The target is UDP-glucose 4-epimerase from Paraburkholderia: MSLNGTISGAAWTVIAETVPAPQGGFGCRIHVSYAPPEAQFTREFTHHSTFENETTAILEGLREGVLWVELKTRRAFHM

The starting antibody Fv, numbered sequentially along each chain: VH: DVQLQESGPSLVKPSQTLSLTCSVTGDSVSSGQWSWIRKFPGNRLEYMGYVLSSGNTYYNPSLKSRISITRDTSKNQYYLDLNSVTTEDTATYYCANFFLDYWGQGTLVTVSA VL: DIVLTQSPATLSVTPGNSVSLSCRASQSIDGSLHWYQQKSHESPRLLIKYVTSRLSGIPSRFSGSGSGTDFTLSINSVETEDFGMYFCQQFYDMPVTFGGGTKLEIK

Predicted starting complex, target first:
């Protein structure tokens, strides 16, 4: 049905899934999992753009998810 | 097409460990993310946890560390162990993929003395 | 945990009429709201994901709407095969949670 992809680091996993956009093309839902047990969390969000190509949507979704994890784990923002 | 099927005992005594198997066809257990869900009498659904392709797991805190989800990639199966069961663990147990769009048929497990 | 409250608990409807099923989340869930149908002795069947995205093979009489905390599943011109239980589900934050369900039954 939809395309999905996964990329992992030692302490985190990013999973992306495409969603058909109403006006054509593909959006991307991004699932982030951070594994360390005392700080385990997950978050789901949508990539800010839509794409013509499903593969591009997955690659850009994974990229945005990894960036999100890097920012959150480096304490660049209060959480 | 992904298909999932639960197997295991239908009756377990209190204080024992409930152990179920999910057999997966049409996809590889090692490369996917997989879940367990249960449905209590009265139609309440509870998400139990998942195992990711990395081997990392999430367990619902409601299960108070009684739960374990493991895999055997050579058999293309993953497993649920729920320790120290009580009659309150009587439910229909489902395996499903991470996105919860492919579900097994469900298996009723009754916990009774 | 994010609580999903479904209402009404039971809907009685004559086939051909339209219905709306409500799901309210205890906090905003950023569109991570999905709808399932479950008939007696069957596993849940995903109908709509991400509020509005209908899965392949699901009749167009099913549609979803809502945002923030308030979501609706609409069934236009209910058919006899539509009777059963309907659940909403969120995947915004763990644990994944489900609503208590709405039973759709023939009037």
């Amino acid at each position: 049905m939809s395309l999905n992809g996964t990329i992992s680091g030692a302490a985190w996993t990013v999973i992306a899934e495409t969603v058909p956009a109403p006006q054509g093309g593909f959006g991307c839902r991004i699932h982030v999992s951070y594994a360390p047990p005392e700080a385990q969390f997950t978050r789901e969000f949508t990539h800010h753009s839509t794409f013509e190509n499903e593969t591009t949507a997955i690659l850009e979704g994974l990229r945005e998810g990894v960036l999100w994890v890097e920012l959150k784990t480096r304490r660049a923002f209060h959480m | 097409d992904v298909q999932l099927q639960e197997s295991g005992p239908s009756l377990v005594k209190p204080s024992q460990t409930l152990s179920l198997t999910c057999s997966v066809t049409g996809d590889s257990v090692s490369s996917g993310q997989w879940s367990w869900i249960r449905k209590f009498p009265g139609n309440r659904l509870e998400y139990m946890g998942y195992v990711l392709s990395s081997g990392n797991t999430y367990y619902n805190p409601s299960l108070k560390s009684r739960i374990s989800i493991t895999r055997d990639t050579s058999k293309n199966q993953y497993y649920l162990d729920l320790n120290s069961v009580t009659t309150e663990d009587t439910a229909t147990y489902y395996c499903a993929n991470f996105f919860l769009d492919y579900w097994g048929q469900g298996t009723l497990v009754t916990v009774s003395a | 945990d994010i609580v999903l409250t479904q209402s009404p608990a039971t809907l009685s409807v004559t086939p051909g009429n339209s219905v709306s099923l409500s799901c309210r989340a205890s906090q905003s869930i950023d569109g991570s709201l999905h709808w399932y149908q479950q008939k007696s002795h069957e596993s849940p069947r995903l109908l709509i994901k991400y509020v509005t995205s209908r899965l392949s093979g699901i009749p167009s009489r099913f549609s979803g709407s809502g945002s923030g905390t308030d979501f609706t599943l609409s069934i236009n011109s209910v058919e006899t095969e539509d009777f059963g239980m309907y659940f909403c589900q969120q995947f915004y934050d763990m644990p994944v949670t489900f609503g208590g369900g709405t039973k759709l039954e023939i009037k």

All structures and binding outcomes described here are computed predictions rather than measurements.

## Trial 1: heavy 56 and 99

The heavy chain takes N to T at position 56 and F to L at position 99, and predicted affinity decreases sharply. In the parent sequence, heavy N56 rests against target A35, and heavy F99 against target N4, I15 and E17. The variant cannot be placed reliably on the target, so its contacts are unknown and neither mutation can be singled out. Both are dropped.

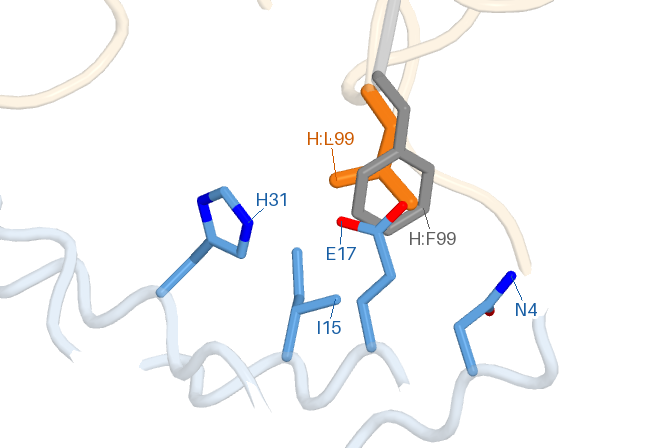
Heavy F to L at position 99, with the old side chain gray, the new one orange, and target N4, I15, E17 and H31 blue. The close-ups each come from a single predicted structure, whose polar contacts are dashed; only those that persist from model to model count as bonds in the text.

## Trial 2: heavy 99

Alone, F to L at heavy position 99 ranks lower than the parent sequence. Leucine keeps the contact with target E17 and reaches H31, but loses N4 and I15. The broad aromatic ring probably covers these strands better, and a new hydrogen bond from light Y92 to target R43 does not compensate. Phenylalanine stays.

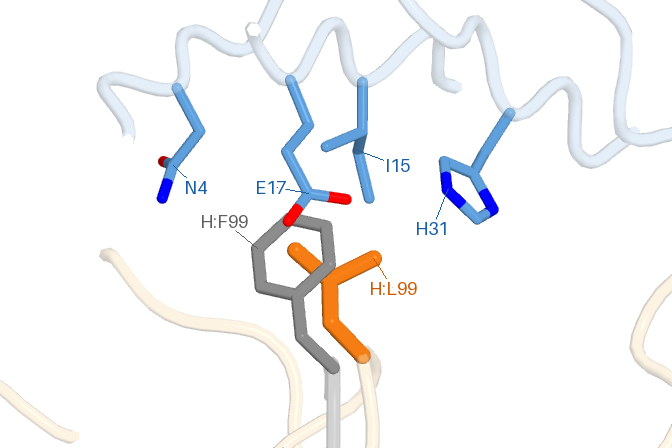
Heavy F to L at position 99, beside target N4, I15, E17 and H31.

## Trial 3: light 30 and 93

For D to Y at light position 30 with D to E at light position 93, the predicted effect is strongly negative. Beforehand, the light D30 backbone hydrogen bonds to target R29, while light D93 only grazes target T42. The variant has no dependable binding geometry, so contacts cannot explain the loss. Both aspartates remain.

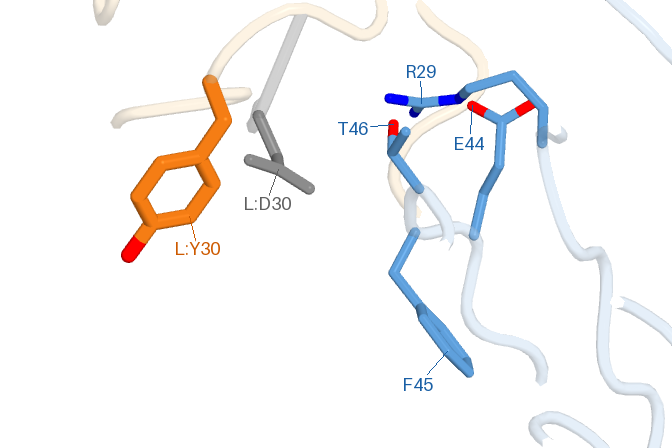
Light D to Y at position 30, overlaid on the parent pose near target R29, E44, F45 and T46.

## Trial 4: heavy 99 and light 55

Pairing F to L at heavy position 99 with L to M at light position 55 is expected to hurt. Heavy L99 meets only target H31, giving up N4, I15 and E17, and neither residue at light 55 makes lasting contact. The result resembles trial 2, again suggesting that the missing ring matters. The parent sequence stands.

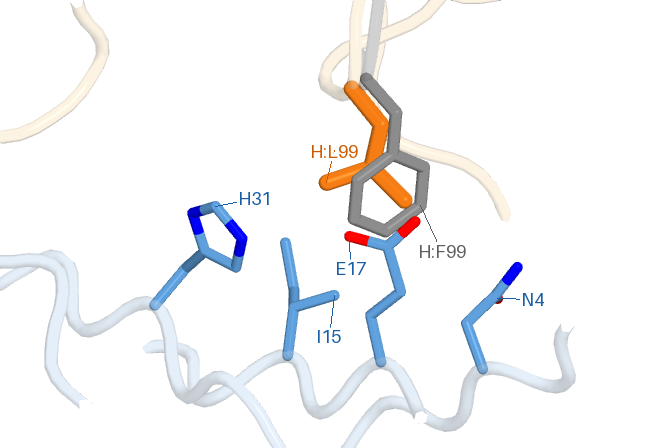
Heavy F to L at position 99, shown with target N4, I15, E17 and H31.

## Trial 5: light 92 and 94

With Y to E at position 92 and M to F at position 94 in the light chain, the design ranks far lower. Light Y92 originally lies against target R43, and light M94 against target T42. Glutamate could in principle pair with arginine, but it lacks the flat packing surface of tyrosine. No reliable complex emerges to test that explanation, and neither mutation is kept.

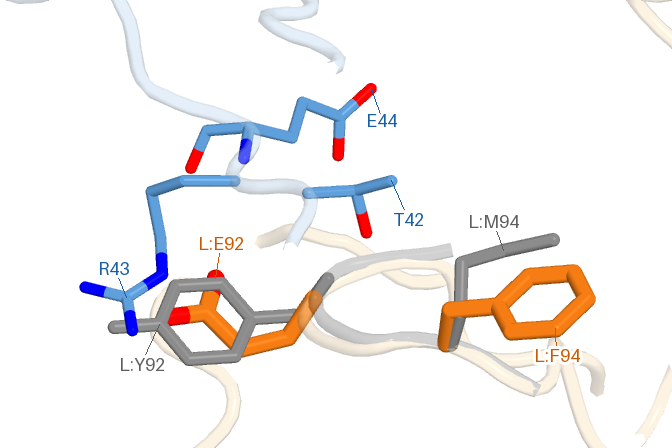
Light Y to E at position 92 and M to F at position 94, overlaid on the parent pose by target T42, R43 and E44.

## Trial 6: light 91

The mutation is F to R at light position 91, and predicted affinity increases greatly. Arginine preserves the packing of phenylalanine against target H31 and adds salt bridges to target E17 and E44. Its long, positively charged side chain appears well suited to a histidine flanked by acids. Light Y92 also gains a hydrogen bond to target R43, and heavy D101 no longer sits close to the like charge of target E17. This variant becomes the parent sequence.

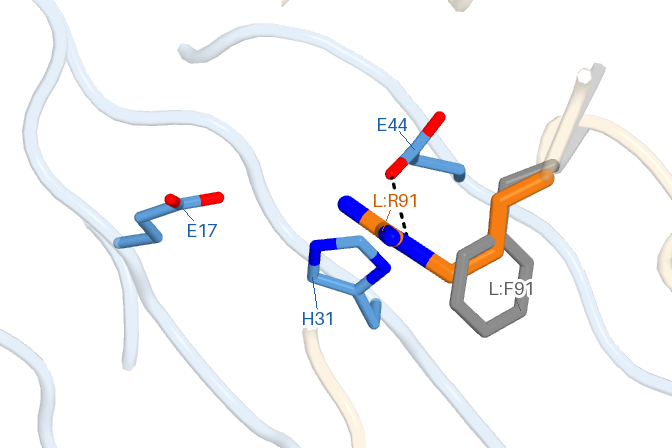
Light F to R at position 91, among target E17, H31 and E44.

## Trial 7: heavy 52 and 58

In the heavy chain, L to S at position 52 accompanies Y to F at position 58, and the predicted effect is positive. The small serine gives up most of the contact with target T13. Heavy 58, which previously just brushed target Q40, now lies across target S33, Y34, A35, Q40 and T42. Losing the hydroxyl may let the ring settle closer, although neither mutation is tested alone.

Heavy Y50 loses its hydrogen bond to target S33, but light D93 gains a salt bridge to target R43, and light Y92 pairs backbone to backbone with target E44. Both mutations join the parent sequence.

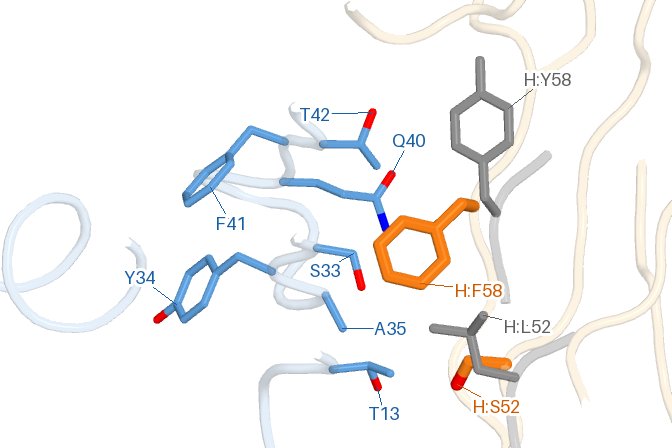
Heavy L to S at position 52 and Y to F at position 58, with target T13, S33, Y34, A35, Q40 and T42.

## Trial 8: heavy 50 and light 93

A variant carrying Y to T at heavy position 50 and D to L at light position 93 ranks lower. Leucine cannot maintain the salt bridge to target R43, and threonine loses the faint contacts of tyrosine with target H31, S33 and T42. Heavy F58 also leaves target S33, Y34 and A35. Lost charge pairing, lost packing or both could be responsible, and the pair is discarded.

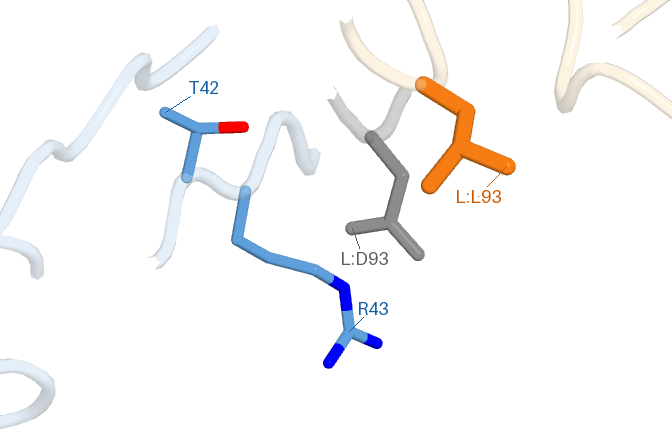
Light D to L at position 93, next to target T42 and R43.

## Trial 9: heavy 56

By itself, N to T at heavy position 56 is expected to hurt. In the current parent sequence, asparagine hydrogen bonds to the backbone of target A10 and rests against A35. Threonine hardly reaches either. It is polar too, but probably too short to replace the amide, so asparagine is retained.

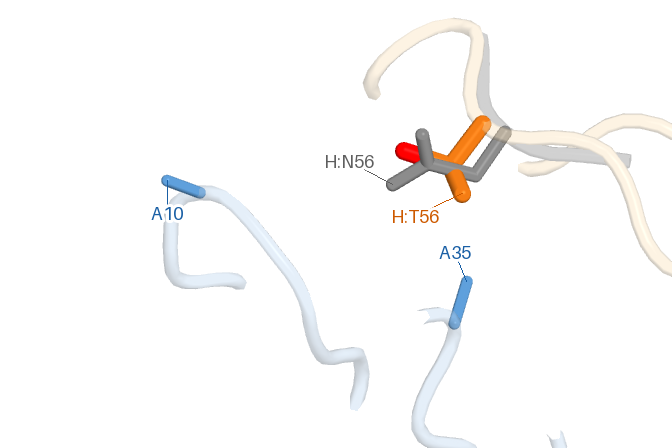
Heavy N to T at position 56, near target A10 and A35.

## Trial 10: heavy 56

With N to V at heavy position 56, predicted affinity decreases. The valine side chain cannot hydrogen bond to target A10 and only skims A35, while neighboring heavy T57 loses its backbone hydrogen bond to target Q40. Together with trial 9, this suggests that short, branched side chains fit poorly here. Valine is not adopted.

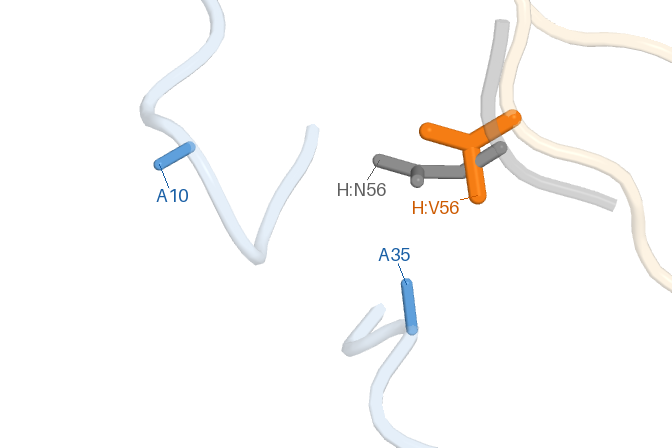
Heavy N to V at position 56, near target A10 and A35.

## Trial 11: heavy 102

The predicted effect of Y to F at heavy position 102 is about neutral. Neither ring engages the target consistently, which plausibly explains why the hydroxyl matters little. The parent sequence keeps tyrosine.

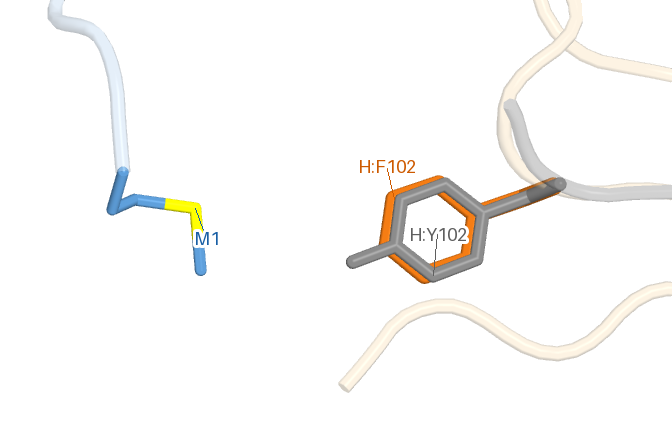
Heavy Y to F at position 102, with target M1.

## Trial 12: light 32

Changing S to V at light position 32 has a negative predicted effect. Serine hydrogen bonds to target E44, whereas valine leans against target R29. The nonpolar contact apparently does not repay depriving the carboxylate of a partner, and serine stays.

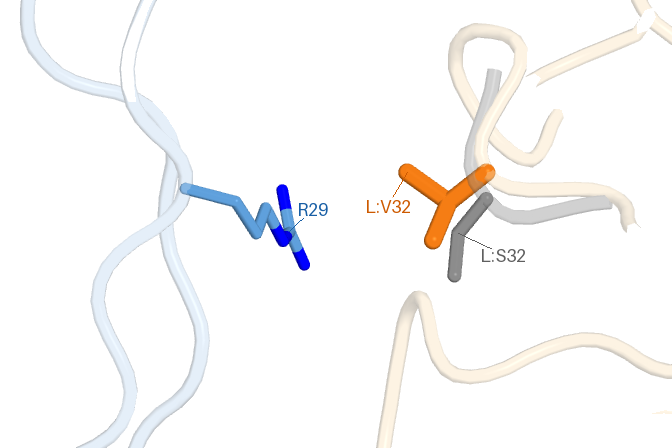
Light S to V at position 32 beside target R29, with the parent binder overlaid on the new pose.

## Trial 13: light 34

After H to Q at light position 34, the design ranks about the same. Histidine makes only marginal contact with target E44 and glutamine has no lasting contact, so little seems to be at stake. Light Y50 gains packing against target E17 without evident benefit. The mutation is not carried forward.

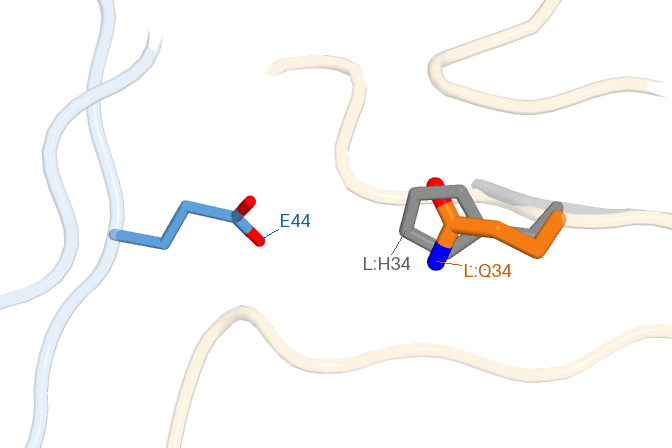
Light H to Q at position 34, near target E44.

## Trial 14: heavy 50 and 54

The heavy chain receives Y to K at position 50 and S to N at position 54, and predicted affinity decreases. Where serine only grazed target S8 and T13, asparagine hydrogen bonds to T13 and the backbones of G9 and W12. Lysine, however, makes no persistent contact, and heavy F58 loses target S33, Y34 and A35.

The same packing disappears in trial 8, suggesting that heavy Y50 helps position heavy F58 despite touching the target so lightly. Neither mutation is retained.

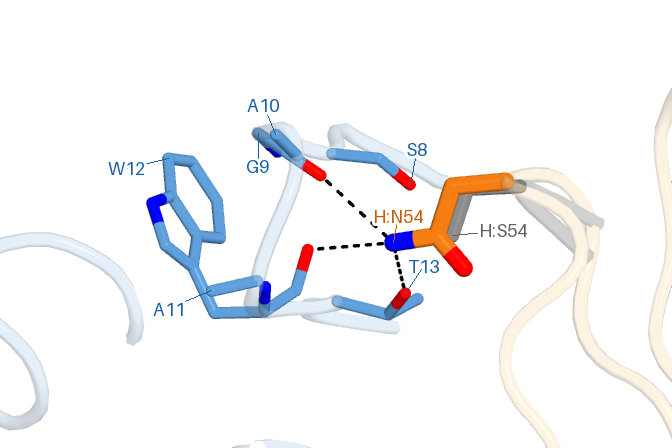
Heavy S to N at position 54, along target S8 through T13.

## Trial 15: heavy 98 and light 92

Together, F to K at heavy position 98 and Y to H at light position 92 are expected to hurt badly. Heavy F98 covers target I15 and H31, and lysine holds neither. Light H92 still packs against target R43 and bonds to the E44 backbone, though its hydrogen bonding differs from that of tyrosine. The lost phenylalanine is the likelier cause, but it is not isolated. The parent sequence is unchanged.

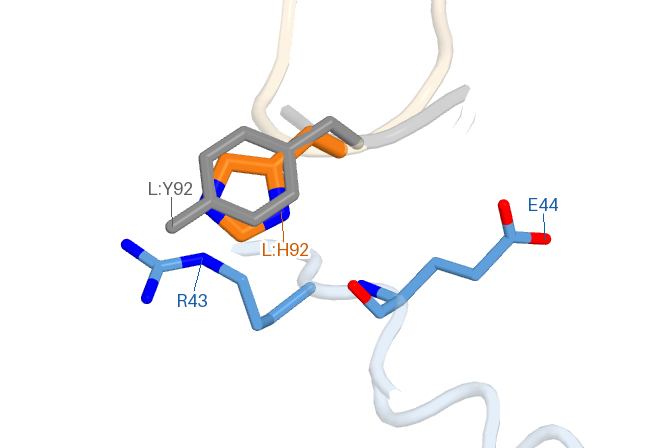
Light Y to H at position 92, beside target R43 and E44.

## Trial 16: heavy 98 and light 32

The combination of F to V at heavy position 98 and S to V at light position 32 ranks far lower. Heavy V98 loses target H31 and scarcely reaches I15. Light V32 touches target E44 without the former hydrogen bond, and heavy D101 again approaches the like charge of target E17. The drop exceeds that for light V32 alone, suggesting an added cost from shrinking heavy 98. Both mutations are dropped.

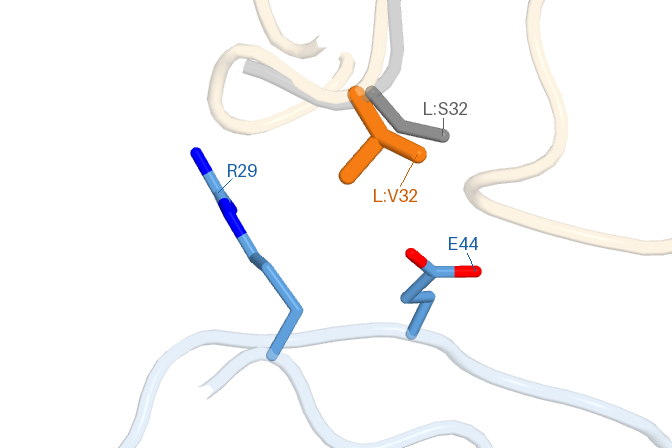
Light S to V at position 32, with target R29 and E44.

## Trial 17: light 53 and 94

In the light chain, S to L at position 53 with M to F at position 94 is expected to help. Leucine packs against target V19 and P20, a nonpolar patch where serine only brushed P20. Light F94 keeps contact with target T42 but loses the backbone hydrogen bond to it, along with packing against Q40 and F41.

Elsewhere, heavy S53 gains a hydrogen bond to target S8, while target E44 loses its salt bridge with light R91 and its backbone pairing with light Y92. The leucine contacts may outweigh these losses, though the two mutations are not separated. Both are kept.

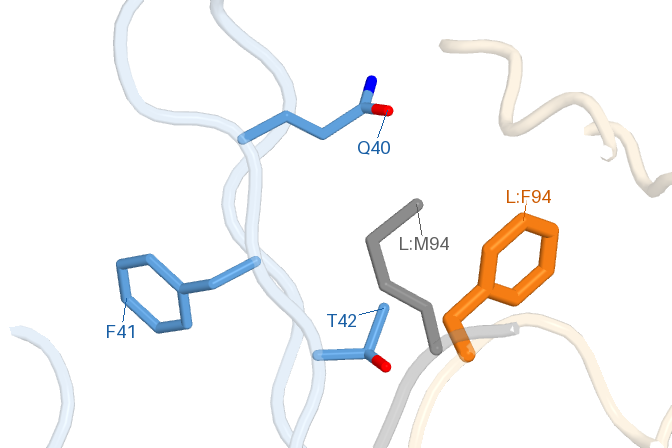
Light M to F at position 94, by target Q40, F41 and T42.

## The resulting design

The best design ranks far higher than the start. Its heavy chain carries L to S at position 52 and Y to F at position 58. Its light chain carries S to L at position 53, F to R at position 91 and M to F at position 94.

Its sequence is: VH: DVQLQESGPSLVKPSQTLSLTCSVTGDSVSSGQWSWIRKFPGNRLEYMGYVSSSGNTFYNPSLKSRISITRDTSKNQYYLDLNSVTTEDTATYYCANFFLDYWGQGTLVTVSA VL: DIVLTQSPATLSVTPGNSVSLSCRASQSIDGSLHWYQQKSHESPRLLIKYVTLRLSGIPSRFSGSGSGTDFTLSINSVETEDFGMYFCQQRYDFPVTFGGGTKLEIK

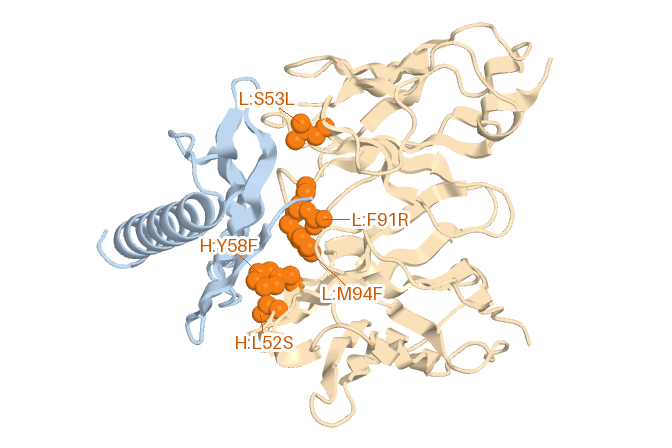
The whole final complex, with the target pale blue, the binder pale orange and side chains that differ from the start as orange spheres.

## What the target wants

The predictions favor aromatic rings across the target's strands: heavy F98 and F99 around target I15, heavy F58 over target S33 to A35, Q40 and T42, and light Y92 against target R43. Light Y50 supplies both packing and hydrogen bonds around target E17, H31 and E44. A nonpolar side chain at light 53 appears to suit target V19 and P20, although, as with heavy F58, the evidence comes from paired mutations.

Among polar residues, the predictions favor an amide at heavy 56 for the target A10 backbone, a hydroxyl at light 32 for target E44, and complementary charges. Light K49 pairs with target E17, and light D30 and D93 with target R29 and R43. Arginine at light 91 gives the one large predicted gain, but its salt bridges are absent from the final model, so its lasting role is uncertain.

The predictions argue against replacing the rings at heavy 98 and 99 with smaller or charged side chains, and against short, branched residues at heavy 56 or valine at light 32. Heavy Y50 is probably best preserved too, since it appears to support the packing of heavy F58.